Engineer: The target is the DUF86 domain-containing protein from Bacteroidota.
Target sequence: MKPDITDFLEDILKYSEMARQVKETTSLDVLNSFSLESLALSKSLEVIGEAVKQIPETTRNNYPEIPWSQIARLRDKLIHHYWNTEMIRLIDIVENYLPDLERVVKQILEDLNAE
Starting antibody Fv, numbered sequentially along each chain: VH: EVQLVESGGGLIQPGGSLRLSCAASGLNLNNRLMSWVRQAPGKGLEWVSVINSLDLTDYADSVKGRFTISRDNSKNTLYLQMNSLRAEDTAVYYCAREGLDSRSWGQGTLVTVSS VL: DIQMTQSPSSLSASVGDRVTITCQASQDISYFVNWYQQKPGKAPKLLIYDADFLQTGVPSRFSGSGSGTDFTFTISSLQPEDIATYYCQQHFVYPYTFGQGTRLEIK

Modelled complex:
């Protein structure tokens, strides 16, 4: 049985916080090397990508400002790579795409709770 | 609208140095993934270098040790410092913003390296 | 590095023709291929993202397909303004690499 959409939305928020925390608290040399921190950041974005895939298209269409397909495809890119081959790109995603995704996910959760 | 304007190209002798600039408007470079791509006359496109918001960088093998990408966030300007120039570095140099679902390119600046 | 082998290197076609360009990656890159159009004296323009996503504002006569190692770019009905050089690019892993290009001309 698949978790409901609420579980996926909460995973997005949980793993976005993890990714942000790792980026903020970890030195550049450690992030750009084979480390627990680079693996945690990479895994967090993989989970976010998988969770985004589970959000219904009708819901995603209400927020066209979010590049849903490209975020979902992060999972597919990351499962084919060794640990930190794209850390340059992953940091950009944390800084430039996760804040708006978090905002939208919080709005979707609020809307679901009001029903 | 995002606009990227390159400058600093010109004619230089082998072994010389040039610094290219890319002035940005319509976006803030301090948190963006930015790259340089070059195109030798009559040839195809070649990626040169990339920089992210944490100053993680990468370079094509053909330019490692000679070129340095950097930015000045107070001037919203990307730079490419090119040292020990060779004839094969002759190209139009483009700066580009690399988004998940978009690409913005400048119009390029020509660098000619000849005796 | 991942090599992108693009064919043909040049091509002549008439207005209204269907045009097909192919690109082969030296390893499995899933669907992480972009297609660019470059007109003389201009910067490249992104047409197709991730093998088959048409960029906003790009005419629907342009399309892409493929996954893994073999990718195809198609213009369903060639227009005069489509004269350009076309490039594929992998964005699976740095360094992001381009095909050698296909120069498209009108007969």
């Amino acid at each position: 049985m698949k978790p409901d959409i609420t579980d996926f939305l909460e995973d997005i928020l949980k793993y976005s916080e993890m990714a942000r925390q790792v980026k903020e608290t970890t030195s550049l040399d450690v992030l750009n090397s084979f480390s627990l921190e680079s693996l945690a950041l990479s895994k967090s974005l993989e989970v976010i990508g998988e969770a985004v895939k589970q959000i219904p298209e009708t819901t995603r269409n209400n927020y066209p400002e979010i590049p849903w397909s490209q975020i979902a495809r992060l999972r597919d890119k990351l499962i084919h790579h060794y640990w930190n081959t794209e850390m340059i790109r992953l940091i950009d995603i944390v800084e430039n795409y996760l804040p708006d995704l978090e905002r939208v996910v919080k709005q979707i959760l609020e809307d679901l709770n009001a029903e | 609208e995002v606009q990227l304007v390159e400058s600093g190209g010109g004619l230089i002798q082998p072994g010389g140095s040039l610094r290219l600039s890319c002035a940005a408007s319509g976006l803030n470079l301090n948190n963006r993934l930015m790259s340089w791509v070059r195109q030798a006359p009559g040839k195809g496109l070649e990626w040169v270098s990339v920089i992210n918001s944490l100053d993680l960088t990468d370079y094509a093998d053909s330019v490692k040790g000679r070129f340095t990408i950097s930015r000045d966030n107070s001037k919203n300007t990307l730079y490419l410092q090119m040292n020990s120039l060779r004839a094969e570095d002759t190209a139009v140099y483009y700066c580009a913003r690399e988004g998940l679902d978009s690409r913005s390119w400048g119009q390029g600046t020509l660098v000619t390296v000849s005796s | 590095d991942i090599q992108m082998t693009q064919s043909p290197s040049s091509l002549s076609a008439s207005v209204g023709d269907r045009v097909t360009i192919t690109c082969q990656a030296s390893q499995d890159i899933s669907y992480f291929v972009n297609w660019y159009q470059q007109k003389p004296g201009k910067a490249p323009k992104l047409l197709i993202y991730d093998a088959d996503f048409l960029q906003t504002g790009v005419p629907s006569r342009f399309s892409g397909s493929g996954s893994g190692t073999d990718f195809t770019f198609t213009i369903s009905s060639l227009q005069p303004e489509d004269i350009a050089t076309y490039y594929c690019q992998q964005h699976f892993v740095y360094p992001y690499t381009f095909g050698q290009g296909t120069r498209l001309e009108i007969k």
Everything here is computed, both structures and binding effects; no binder has been made or tested. H: and L: mark the binder's chains, and residues without a prefix are the target's. The first variant carries H:L54W in CDR-H2 and L:D52E in CDR-L2. How does it fare?

Analyst: It ranks lower than the parent sequence. H:L54 sits against L28 and I91; H:W54 adds K23, L31 and an H-bond to E95. L:E52 keeps the salt bridge with R73. Meanwhile CDR-H1 loses H:N31's H-bond and H:R32's packing at N96, plus H:L33's backbone H-bond to D92. Perhaps the bulkier tryptophan costs more around it than it gains. The parent stays.

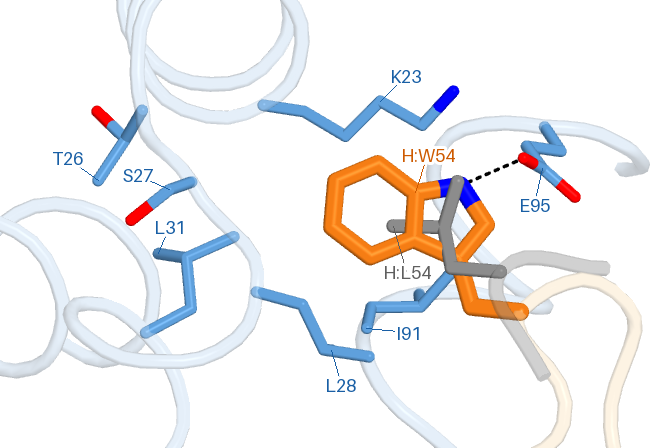
H:L54W beside K23, L28, L31, I91 and E95; the old side chain is gray, the new one orange and the target's residues blue. Dashes in these pictures mark polar contacts in a single prediction; some don't hold up in repeat predictions, and the text doesn't count them.

Engineer: Next come H:N52D in CDR-H2, H:G99S in CDR-H3 and L:F32Y in CDR-L1. What do they do together?

Analyst: This variant ranks far lower. H:N52 packs against I88 and H-bonds to its backbone; H:D52 keeps only the packing. L:F32 touches R73, D76 and K77, whereas L:Y32 stays on K77 and H-bonds to R73's backbone. Position H:99 is only loosely near R89 and Y97 either way. The lost H-bond at I88 is a plausible contributor, but three replacements share the result. None is kept.

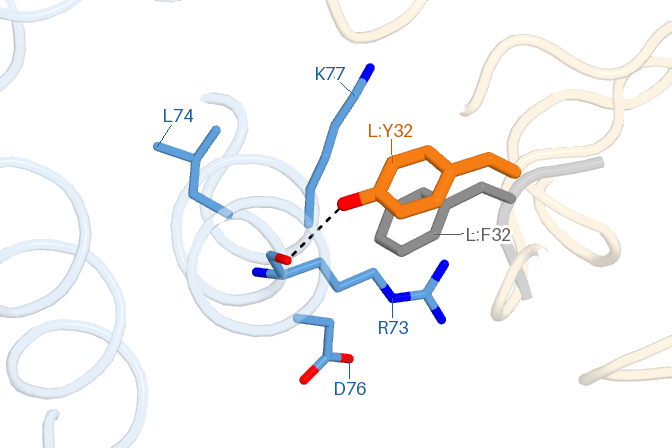
L:F32Y beside R73, L74, D76 and K77.

Engineer: Now H:S53G in CDR-H2 and L:F92L in CDR-L3. What changes?

Analyst: The variant ranks higher, so both replacements carry forward. The contacts don't say why: H:S53 gives up its H-bond to E95, leaving glycine only loosely nearby, and L:L92 keeps H80 but not the H81 contact that L:F92 had. On paper the interface shrinks, and the pair can't be separated.

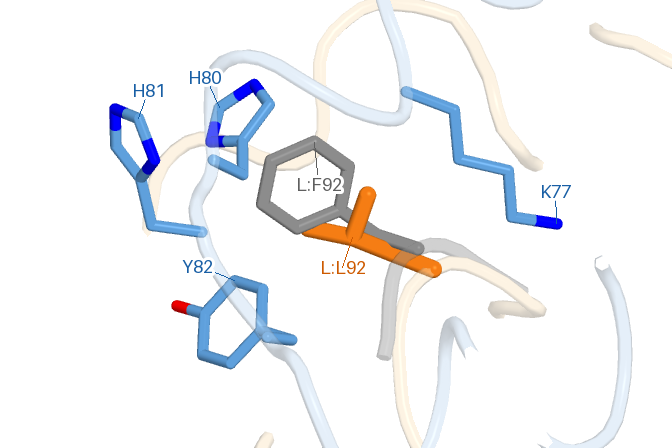
L:F92L beside K77, H80, H81 and Y82.

Engineer: With those in the parent sequence, the next variant has H:N52L and L:L92S. Which way does it go?

Analyst: Lower. H:L52 packs on I88, I91 and D92, more surface than asparagine covers, but it can't make the side-chain H-bond to I88's backbone. L:S92 swaps packing on H80 for an H-bond to H81. Nearby, H:V50 loses I88 and H:L54 loses L28. One inference is that extra nonpolar contact doesn't repay the missing H-bond at H:52. The parent is unchanged.

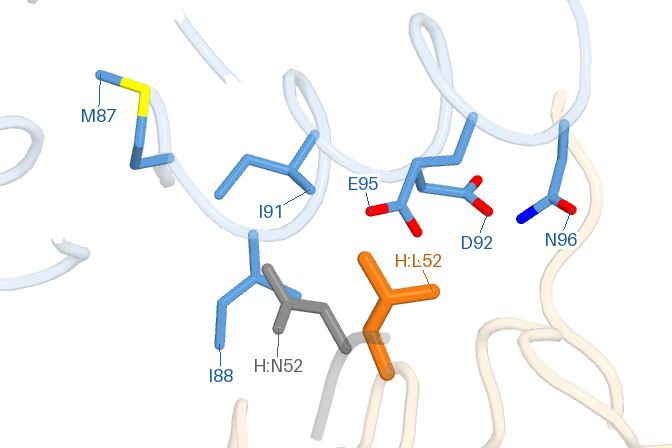
H:N52L beside M87, I88, I91, D92 and E95.

Engineer: Consider H:L56M in CDR-H2 with H:D101T in CDR-H3.

Analyst: That variant ranks higher and becomes the parent sequence. H:L56 packs on L28, N32, M87 and I88; H:M56 keeps L28, M87 and I88 and exchanges N32 for I91. H:T101 holds Q70 but drops P67. Methionine's long, nonpolar side chain may suit this greasy patch, though the threonine came along too. On the light chain, L:Y31 loses its contacts with D76, while L:L92 gains a backbone H-bond to K77.

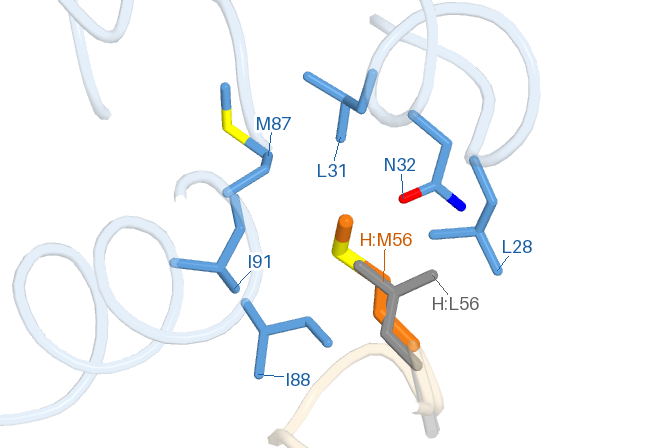
H:L56M beside L28, N32, M87, I88 and I91.

Engineer: What about H:L33K in CDR-H1 plus H:L54I in CDR-H2?

Analyst: It ranks far lower, and the prediction no longer settles on a reliable placement, so new contacts can't be read. In the parent, H:L33 packs on R89 and D92 and makes a backbone H-bond to D92, while H:L54 covers L28 and I91. Putting a charge where a nonpolar leucine sat is the more drastic of the two replacements, but the variant doesn't isolate it. Both are dropped.

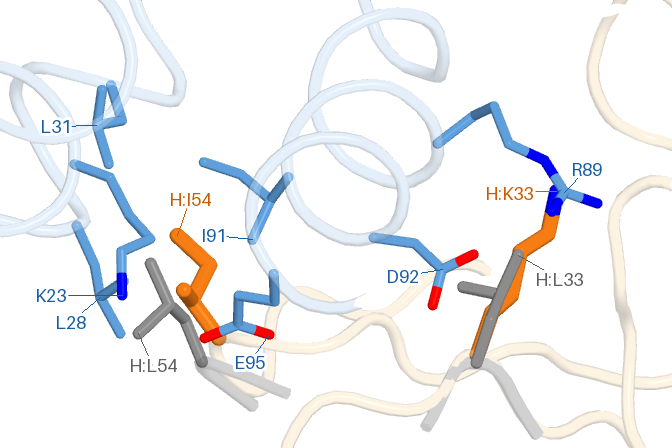
H:L33K and H:L54I, laid onto the earlier design's pose, beside L28, R89, I91 and D92.

Engineer: And H:L33D with H:L100F, the latter in CDR-H3?

Analyst: Far lower again, and again without a dependable pose. H:L100 packs on Q70, R89 and Y97 and makes a backbone H-bond to Y97, so both replacements fall on residues in close contact. An acidic side chain in place of leucine at H:33 may be poorly tolerated, but phenylalanine at H:100 could also contribute. The parent stands.

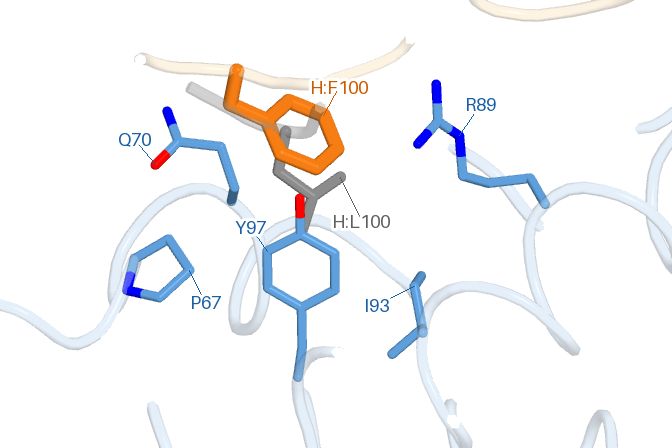
H:L100F, laid onto the earlier design's pose, beside P67, Q70, R89, I93 and Y97.

Engineer: Three replacements next: H:G53V and H:L54V in CDR-H2, and L:D28P in CDR-L1.

Analyst: The variant ranks lower. H:V53 now packs on E95, H:V54 still reaches L28 and I91, and L:P28 loses a loose approach to H80. Elsewhere, H:L33 gives up its backbone H-bond to D92, though H:R32 gains an H-bond to N96. Nonpolar valine against charged E95 looks like a poor match, which is only an inference. Nothing is carried forward.

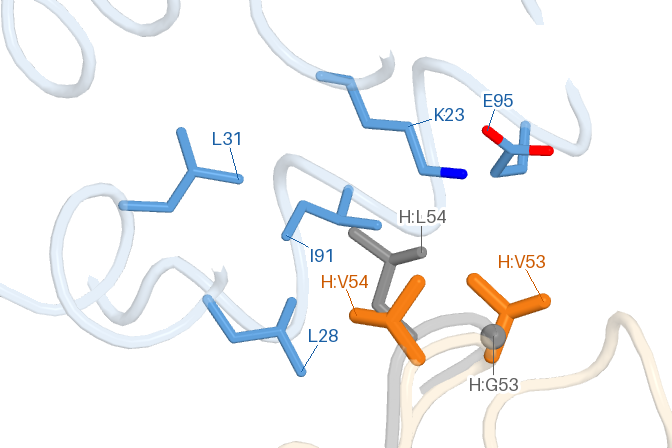
H:G53V and H:L54V beside L28, L31, I91 and E95.

Engineer: How about H:M56E together with L:F53L in CDR-L2?

Analyst: It ranks far lower. H:E56 H-bonds to N32 and still packs on I88, but L28, M87 and I91 lose their partner. L:L53 packs on R73, where L:F53 packs on S69. The likeliest reason is a charged side chain placed against a nonpolar patch, with some uncertainty left by the second replacement. The parent sequence keeps methionine and phenylalanine.

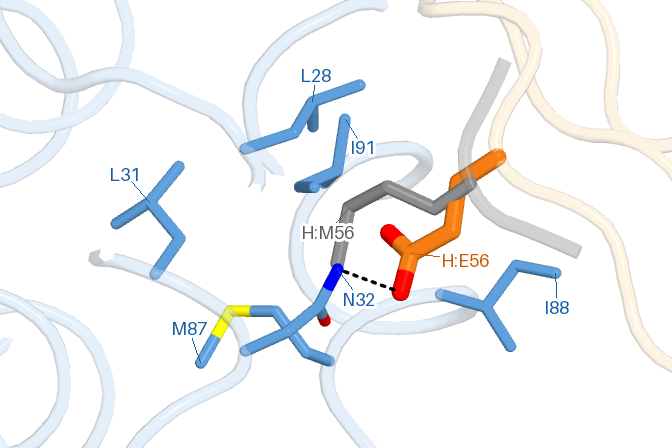
H:M56E beside L28, N32, M87, I88 and I91.

Engineer: Now two in CDR-L3, L:Y94H and L:Y96W.

Analyst: No real difference: the variant ranks level with the parent, which stays. L:H94 keeps I88 and adds T85. L:Y96 is only loosely near K77 and R89, and L:W96 only near R89. L:L92 loses its backbone H-bond to K77 while L:D28 gains one to H80. One aromatic ring replaces another at both positions, which may be why so little changes.

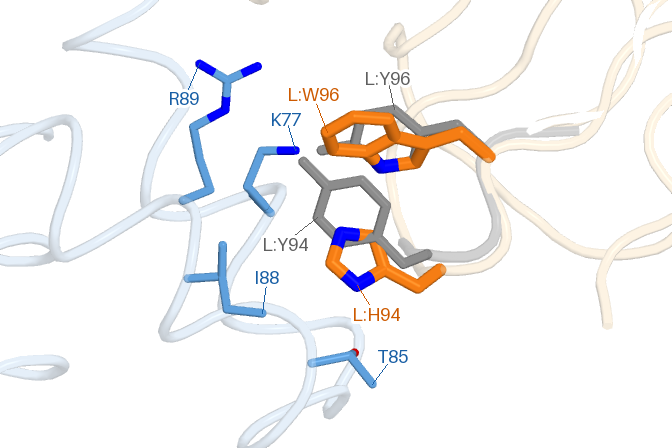
L:Y94H and L:Y96W beside K77, T85, I88 and R89.

Engineer: The next variant has H:L33Y and L:F32G.

Analyst: It ranks far lower, with no trustworthy placement. The parent's H:L33 works against R89 and D92, and L:F32 packs on R73, D76 and K77; glycine has no side chain to replace that packing. Tyrosine is larger and more polar than leucine, so it may not fit at H:33 either. The variant can't apportion the loss.

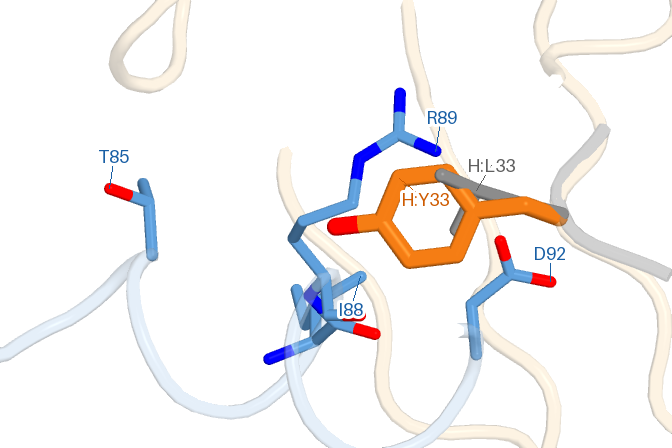
H:L33Y, laid onto the earlier design's pose, beside T85, I88, R89 and D92.

Engineer: What follows from H:L54F and L:L92E?

Analyst: A lower rank. H:F54 holds the same two residues as leucine, L28 and I91. L:L92 packs on K77 and H80 and makes a backbone H-bond to K77; L:E92 shifts to H80 and H81, with its backbone H-bond now to H81. The visible loss is therefore at K77, although the larger ring at H:54 may matter too. Both replacements are set aside.

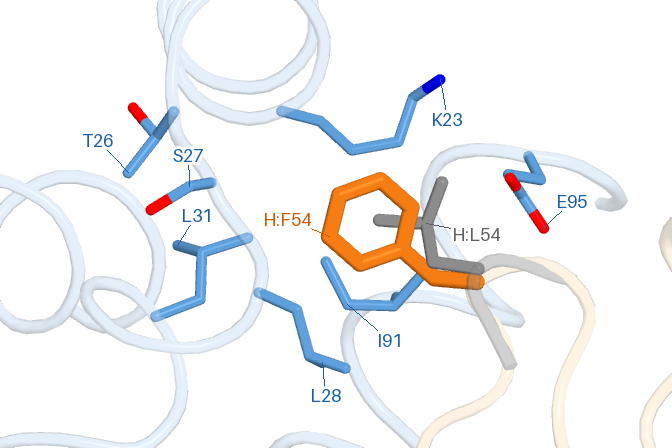
H:L54F beside K23, L28, L31, I91 and E95.

Engineer: Then H:D58I in CDR-H2 and L:Y31H in CDR-L1?

Analyst: The variant ranks about even with the parent, which is retained. H:D58 is only loosely near I88, while H:I58 packs on it. L:Y31 packs on R73; L:H31 does the same and adds H-bonds to R73 and D76. These look like gains, yet the predicted ranking doesn't reward them, and the contacts don't show why.

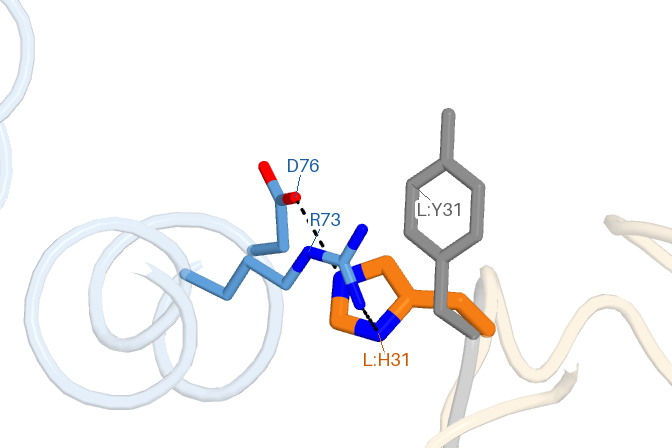
L:Y31H beside R73 and D76.

Engineer: Let me combine H:M56L with L:I29V and L:Y31R, both in CDR-L1.

Analyst: That ranks lower. H:L56 gives up I91 and picks up N32, the reverse of the earlier leucine-to-methionine exchange. L:R31 still packs on R73 but brings like charge close to it, a plausible penalty. L:I29 has no steady contact with the target, and neither does valine. The parent keeps all three of its residues.

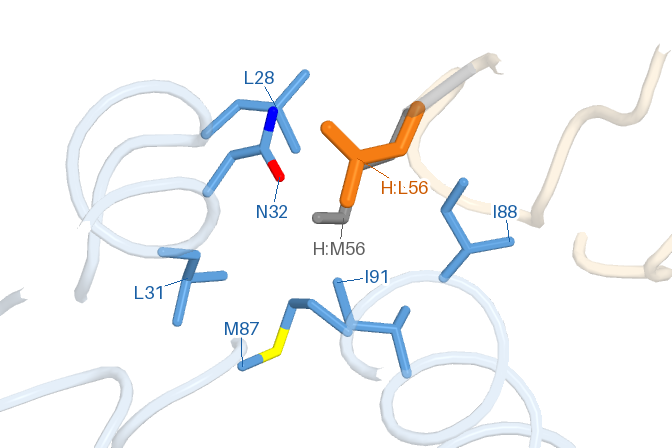
H:M56L beside L28, N32, M87, I88 and I91.

Engineer: Next, H:T101D, L:Y31H and L:F32N.

Analyst: This one ranks higher, and all three replacements enter the parent sequence. H:D101 packs on P67 as well as Q70, restoring the starting residue. L:H31 packs on R73 and H-bonds to D76. L:N32 trades the phenylalanine's packing for H-bonds to K77 and to D76's backbone. Small polar side chains may suit this charged stretch, but the credit is shared. There are costs too: H:E98 loses its backbone H-bond to R89, and H:M56 loses I91.

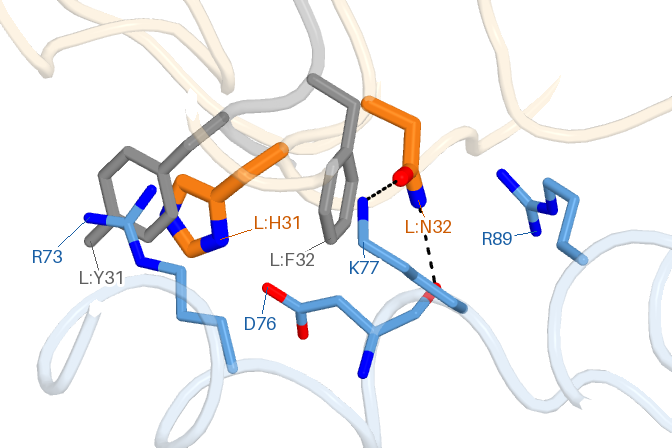
L:Y31H and L:F32N beside R73, D76, K77 and R89.

Engineer: And H:G99R with L:Y96W?

Analyst: It ranks lower, so the parent stands. H:R99 is no closer to Y97 than glycine, and L:W96 loses the loose approach to R89. H:E98 gains a salt bridge with R89, but H:L33 loses its packing there, H:N52 loses I91 and L:Q27 loses its H-bond to Y82. L:Y96W also appeared in the level-ranking variant, which hints at the bulky, charged arginine without proving it.

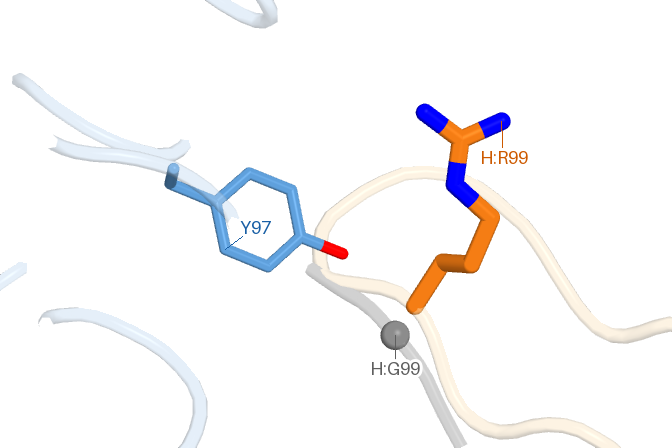
H:G99R beside Y97.

Engineer: Which design is the overall best?

Analyst: The parent sequence with H:S53G, H:L56M, L:Y31H, L:F32N and L:F92L, which is predicted to rank far higher than the start. H:101 is back to aspartate.
Best design: VH: EVQLVESGGGLIQPGGSLRLSCAASGLNLNNRLMSWVRQAPGKGLEWVSVINGLDMTDYADSVKGRFTISRDNSKNTLYLQMNSLRAEDTAVYYCAREGLDSRSWGQGTLVTVSS VL: DIQMTQSPSSLSASVGDRVTITCQASQDISHNVNWYQQKPGKAPKLLIYDADFLQTGVPSRFSGSGSGTDFTFTISSLQPEDIATYYCQQHLVYPYTFGQGTRLEIK

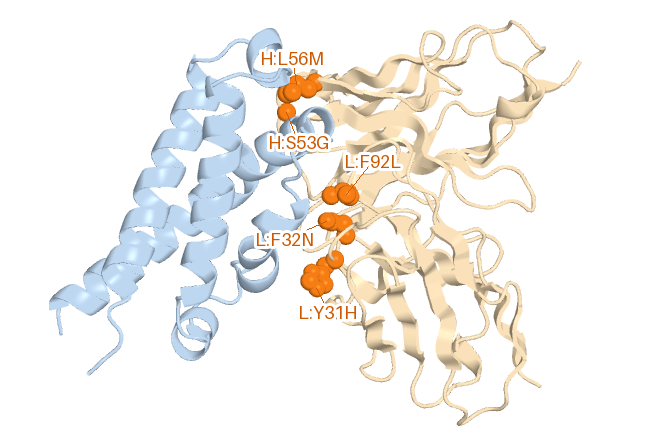
The whole final complex, with the target pale blue, the binder pale orange and the side chains that differ from the start as orange spheres.

Engineer: What does this target want from a binder?

Analyst: The predictions favor a nonpolar heavy-chain core. Leucine at H:33 is the firmest choice, since lysine, aspartate and tyrosine all rank far lower, though each had company. At H:54, leucine against L28 and I91 outlasts tryptophan, isoleucine, valine and phenylalanine, also in combinations. H:56 favors methionine over leucine, and glutamate there should be avoided. H:N52 is worth keeping for its H-bond to I88's backbone, which neither aspartate nor leucine reproduces.

The light chain meets a charged stretch, R73, D76 and K77, and wants polar or complementary partners. Histidine at L:31 ranks level or higher, while arginine, facing R73, sits in a lower-ranked variant. Asparagine at L:32 appears in a higher-ranked one; tyrosine and glycine appear in far lower ones. L:D52 pairs with R73, and the glutamate trial doesn't settle whether its length matters. At L:92, leucine is favored over serine and glutamate.

Some doubts remain. Glycine at H:53 is favored over valine, but its contacts don't explain the gain over serine. H:101 appears in higher-ranked variants both as threonine and as aspartate, so its preference is open. Overall, the predictions favor keeping charge out of the L28, I88 and I91 patch, avoiding like charge beside R73, and not counting added contacts as a gain in themselves.